User: The target is a bacterial ABM domain-containing protein, and the binder is a nanobody.

Target: MMIITVFRSRLRPGVEPEYQRVARQMSELVRHMGGFVDEKRFTSDDGERVTIVRFNGRENHRAWAEHPDHVGAQQRGRAEFYSWYDISVAEETYGRRFESSLS

Starting design: EVQLVESGGGLVQPGGSLRLSCAASGRTVSTLSVAWFRQAPGQEREFVAGIQGFGGTTLYADSVRGRFTNSRDNSKNTLYLQMNSLRAEDTAVYYCAASTFLLLRLLKRAGSYDYWGQGTLVTVSS

The predicted pose of the binder on its target:
Amino acid sequence: MMIITVFRSRLRPGVEPEYQRVARQMSELVRHMGGFVDEKRFTSDDGERVTIVRFNGRENHRAWAEHPDHVGAQQRGRAEFYSWYDISVAEETYGRRFESSLS
Amino acid sequence: EVQLVESGGGLVQPGGSLRLSCAASGRTVSTLSVAWFRQAPGQEREFVAGIQGFGGTTLYADSVRGRFTNSRDNSKNTLYLQMNSLRAEDTAVYYCAASTFLLLRLLKRAGSYDYWGQGTLVTVSS
């Protein structure tokens, strides 16, 4: 069962280099978690950031959500990086992928 | 800039106890990943105990687990190492180290730390 996390955020001024360093560390860590499927990052036209992470299985997602490095990084984010964030965690009810056959 | 000053070293008998202090300045100690390392003559610096910044997860070297307790006092901006049941092999210069947030696997590595104190000598001898 696919668990999808949508993390919307906005950074405080002047923190982007250190934020990106920490975010890269978290991306490296999450790739090695059991049940990790993928992670994609987006920035909107107005500067809002969105990270989408997918895990296979509730227990695997929970292990990541409770991982001490992840918890610590989130606490640092609240204290030093984010103006705000909004997190939604949902179970996927349907998914389909299309790729063009042209290559 | 972070500055670290260790104190509390001295001579103690085997089985005794000693508490080391590391006074930090420049940054709140709770926002730092902090650690104690020790170095005996002719040896590399060895990880003793560490506390991850923000989350506060604590790691110990196997050789000290159950005997040493690492802690922070945010009101005094100070890191402590309580050392109990001391043994001759605990004799070393003890160093306080700090950096910004470190992953747990990096907490034990001396190369991960940007800031170091001058060291305090602990001698465990009859």

Where is the site, numbering sequentially along each chain?

Model: It is a mostly helical surface. From the binder's CDR2, Q52 hydrogen-bonds to target D69, T57 rests on P68, and F54 covers Q75, R76 and E80. From CDR3, F101 lies across target D69, G72, A73 and R76, L103 touches D69, and L104 meets P68 and D69, with a backbone hydrogen bond to the latter. In CDR1, R27 forms a salt bridge with target E80 but sits near the like-charged R76. All structures and binding effects here are computed, not measured, and may be mistaken.

User: What does Q52L+F54W do in CDR2?

Model: Predicted affinity is lower. The larger W54 adds target G72 and A79, while L52 trades the D69 hydrogen bond for contact with P68. Losing that bond may outweigh the added surface.

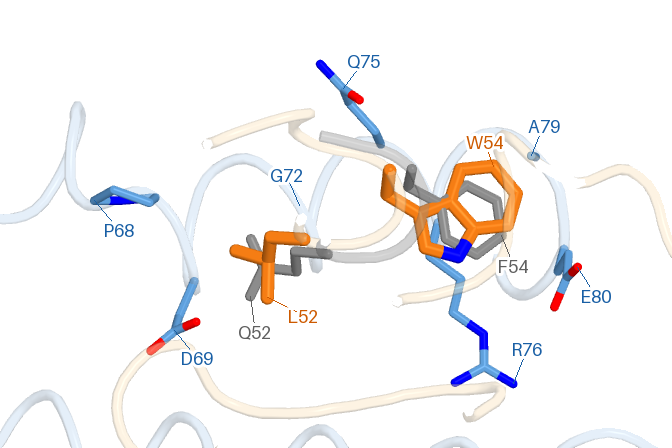
Q52L+F54W near target P68, D69 and R76, with old side chains gray, new ones orange and target residues blue. These views use one predicted model apiece and draw its polar contacts as dashes; the discussion ignores those that don't recur across predictions.

User: And Q52L+L104I?

Model: This candidate is a poorer predicted binder, so the start remains the working design. I104 keeps leucine's contacts, but L52 only grazes target D69, again giving up the hydrogen bond.

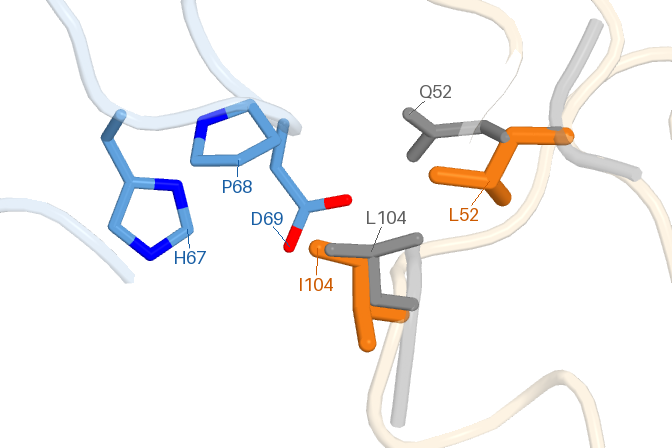
Q52L+L104I beside target H67, P68 and D69.

User: What about T100L+L104Y in CDR3?

Model: Predicted binding is much weaker, and no reliable pose emerges. T100 only brushes target E18 and R76, whereas L104 sits against P68 and D69, where tyrosine may be too bulky.

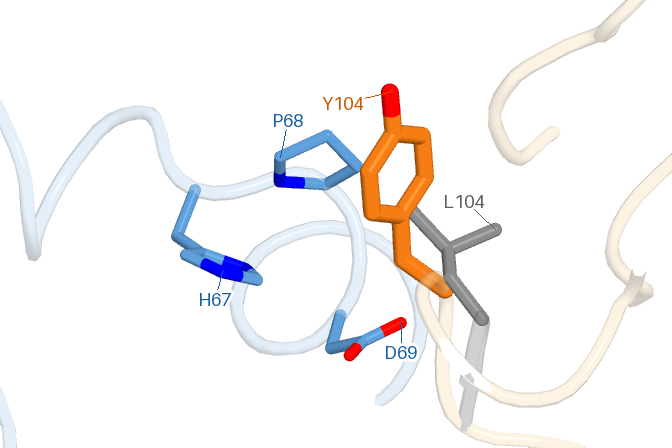
L104Y with target H67, P68 and D69.

User: How does Q52L+F101W fare?

Model: It is a better predicted binder and becomes the working design. W101 keeps target G72, A73 and R76, leaves D69, reaches V22 and hydrogen-bonds to Q25. Tryptophan's broader ring and NH donor plausibly offset the bond lost at binder position 52, though neither edit is tested alone. The backbone of binder G55 also gains a hydrogen bond to Q75.

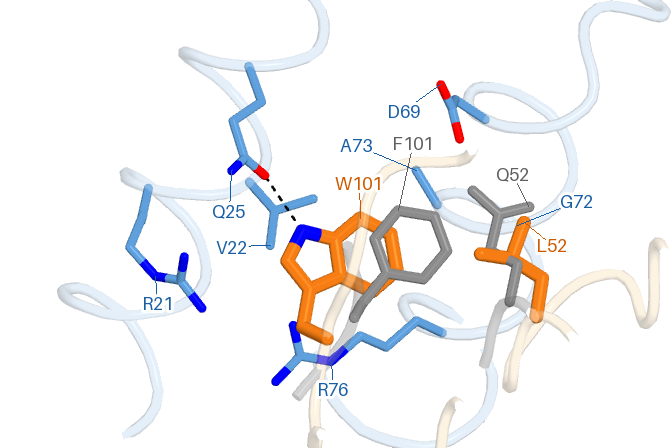
Q52L+F101W among target V22, Q25, D69 and R76.

User: From there, what does T57F+W101H do?

Model: It is predicted to impair binding severely, leaving the pose uncertain. Histidine can hydrogen-bond but may be too small to span target V22 to R76. Phenylalanine also adds bulk where T57 skims P68.

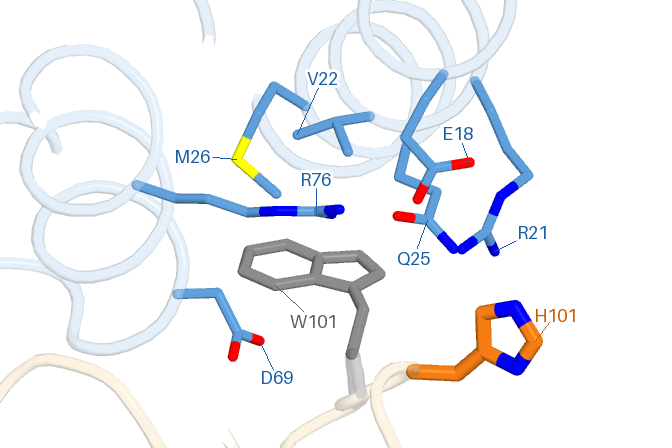
W101H overlaid on the earlier design's pose, near target V22, Q25 and R76.

User: And W101L+A110R?

Model: Predicted affinity is far lower, with no dependable pose. Binder A110 has no steady target contact, so the likelier cause is leucine's lack of a flat ring and a donor for target Q25.

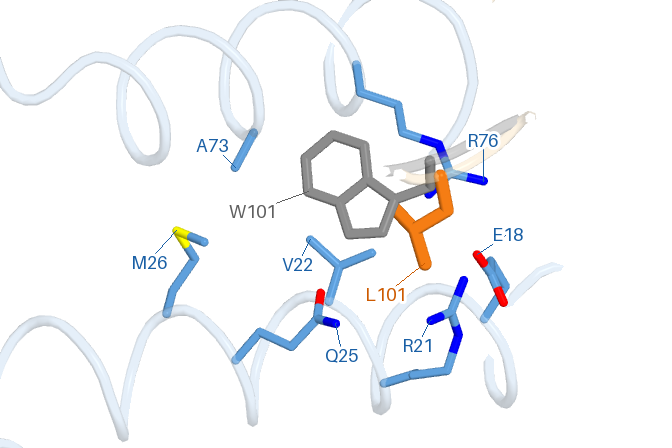
W101L placed on the earlier design's pose, near target V22, Q25 and A73.

User: What happens with G55A+L102F?

Model: The pair is predicted to be very harmful, and the binder cannot be placed confidently. Both edits add bulk, one where G55 bonds to target Q75, the other where L102 grazes D69. Either could be responsible.

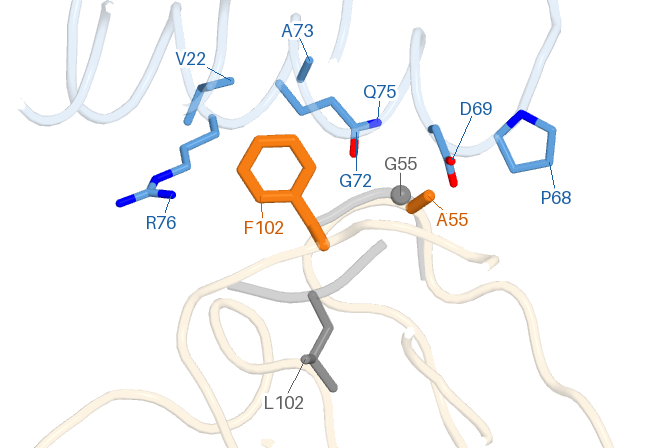
G55A+L102F with target P68, D69 and Q75.

User: How about F54M+L103F?

Model: This is a far poorer predicted binder, without a settled pose. Flexible methionine replaces a ring lying on target G72, Q75 and R76, while phenylalanine may crowd L103's place against Q25 and D69.

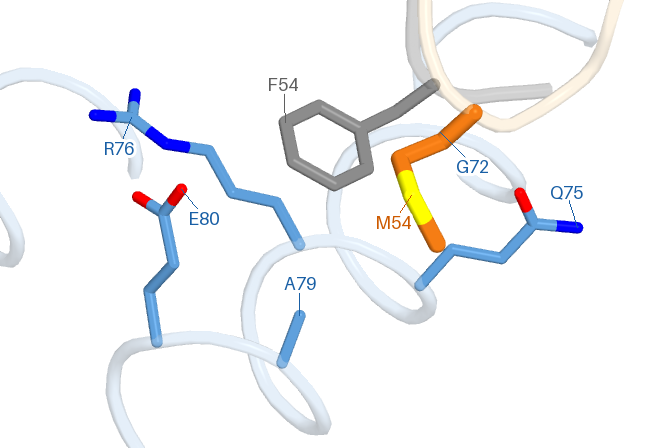
F54M superimposed on the earlier design's pose, by target G72, Q75 and R76.

User: And F54R+G55P?

Model: Predicted binding is much weaker, with no trustworthy pose. Arginine might be repelled by target R76, and proline restricts the backbone where G55 bonds to Q75.

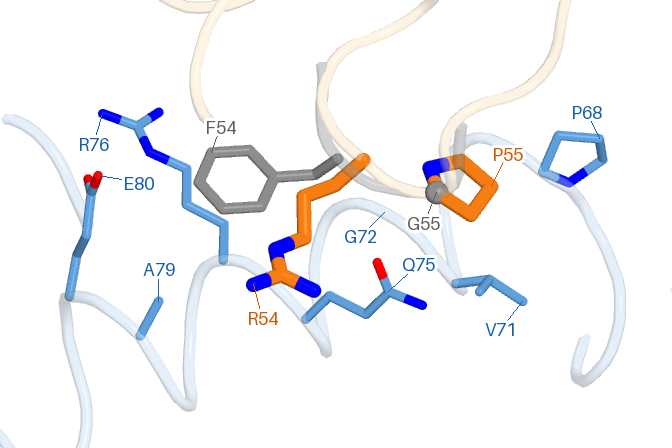
F54R+G55P overlaid on the earlier design's pose, near target Q75, R76 and E80.

User: What does G55A do alone?

Model: It is predicted to improve binding and joins the working design. A55 exchanges the backbone bond to target Q75 for packing against P68, and binder L52 and T57 settle onto that proline too. A methyl group seems to complete a small nonpolar cluster. This also implicates L102F in the earlier pair's loss, at least alongside A55.

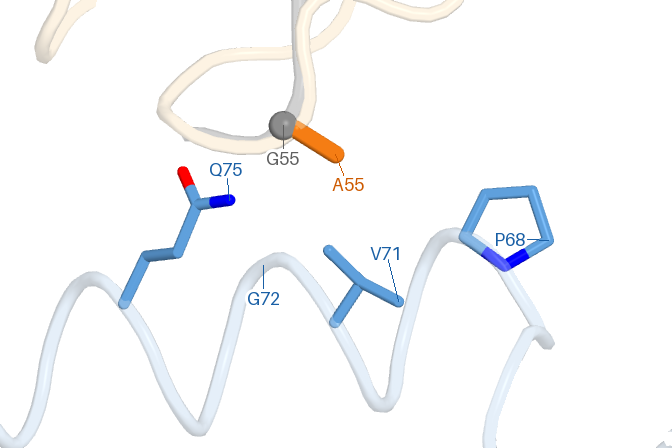
G55A beside target P68, V71, G72 and Q75.

User: What about F54W+L104I?

Model: Predicted affinity is higher, and both edits carry forward. W54 retains target G72, Q75 and R76 and extends along the helix to A79 and E80. I104 keeps the P68 contact and the backbone bond to D69, and adds packing against D69. Their shares cannot be separated. Each appears in a losing pair with Q52L on the starting design, so context seems to matter.

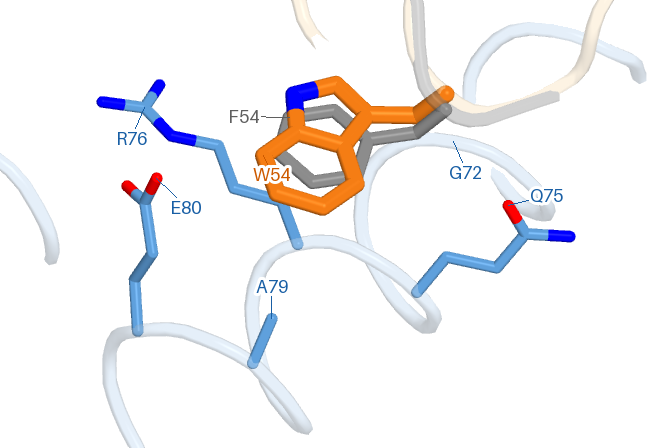
F54W along target G72, Q75, R76, A79 and E80.

User: How does W54L+T57A compare?

Model: It is predicted to be very harmful. L54 holds only target Q75 from the stretch tryptophan covers, and binder A55 loses P68 and V71. Since A57 still touches P68, the missing ring is the likelier cause.

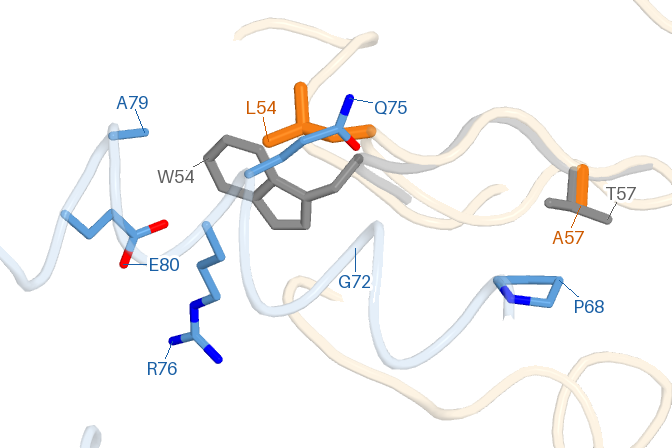
W54L+T57A with target P68, Q75 and R76.

User: And R27Q+T57I?

Model: Predicted binding is weaker. Neutral Q27 loses the salt bridge to target E80, I57 stays on P68, and binder A55 slips off V71. The lost charge pair is a plausible reason, though it is not isolated.

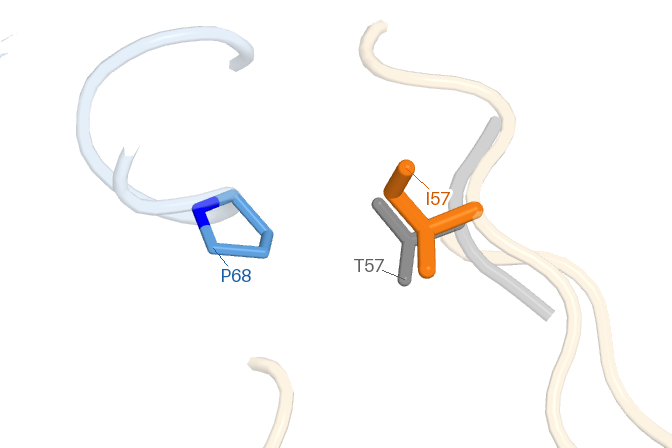
T57I next to target P68.

User: What does L52I+A55L do?

Model: Predicted affinity is far lower. L55 touches target P68 and G72 rather than P68 and V71, binder I52 and T57 come off P68, and W54 loses Q75. The cluster seems disrupted, and new hydrogen bonds from binder T100 to target E18 and R76 do not compensate.

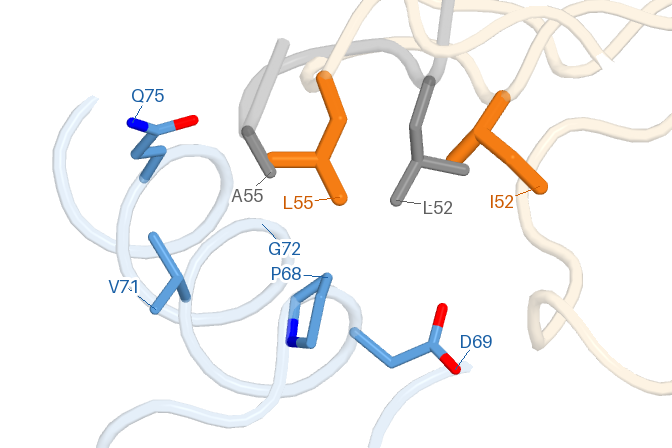
L52I+A55L around target P68, V71 and G72.

User: What about A55D?

Model: It is predicted to impair binding. Aspartate keeps target P68 but loses V71, and its charge probably suits that nonpolar patch less than a methyl group does.

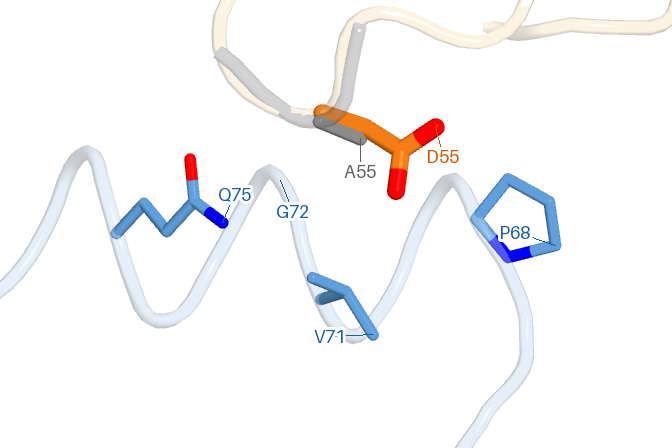
A55D near target P68 and V71.

User: And R105K in CDR3?

Model: The edit is predicted to be harmless, with binding about unchanged, and the working design keeps R105. Neither side chain contacts the target steadily, and both are positive.

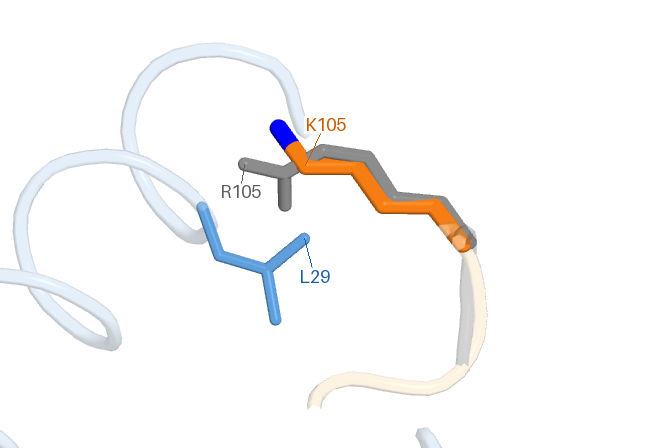
R105K with target L29.

User: How does L52W+W54Y fare?

Model: This candidate is a much poorer predicted binder, and its pose is unresolved. Tryptophan may overfill L52's space beside target P68, while tyrosine may cover less of the helix than W54.

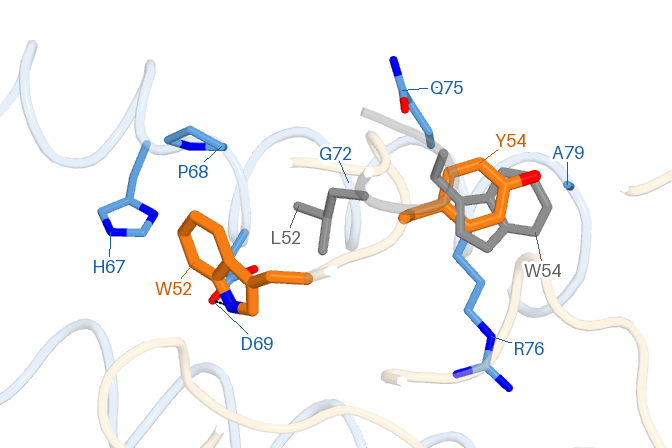
L52W+W54Y with target P68, G72, R76 and A79.

User: Which design is best overall, and what does this target want?

Model: The best carries Q52L+F54W+G55A+F101W+L104I. It is a far better predicted binder than the start, with a confidently modelled interface.

Final design: EVQLVESGGGLVQPGGSLRLSCAASGRTVSTLSVAWFRQAPGQEREFVAGILGWAGTTLYADSVRGRFTNSRDNSKNTLYLQMNSLRAEDTAVYYCAASTWLLIRLLKRAGSYDYWGQGTLVTVSS

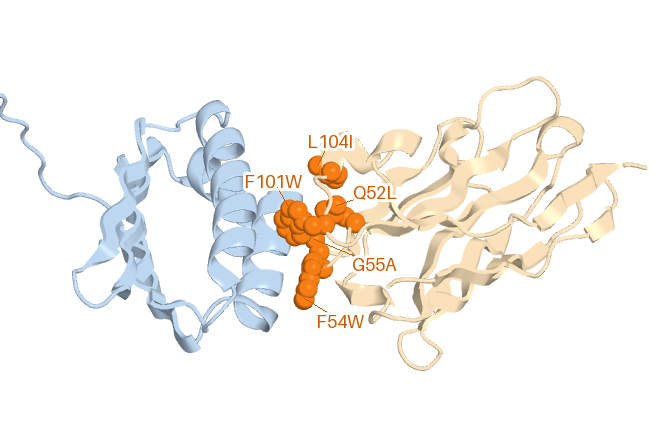
The final complex, with the target pale blue, the binder pale orange and side chains that differ from the start as orange spheres.

The predictions favor broad aromatic rings at binder positions 54 and 101, probably because the target's small G72, A73 and A79 leave room for them. W54 follows the helix from G72 to E80, while W101 reaches across to V22 and hydrogen-bonds to Q25.

Around target P68 and V71, they favor a compact, largely nonpolar group: binder L52, A55 and T57, with alanine preferred to glycine or aspartate at 55. Aliphatic L103 and I104 cover target D69, which also bonds to I104's backbone, and positive R27 pairs with target E80.

They argue against a negative charge at binder position 55. They also disfavor smaller or nonaromatic residues at 54 and 101, extra bulk at 52, 55 and 102 through 104, and removing the charge at 27, though these cautions rest on paired edits.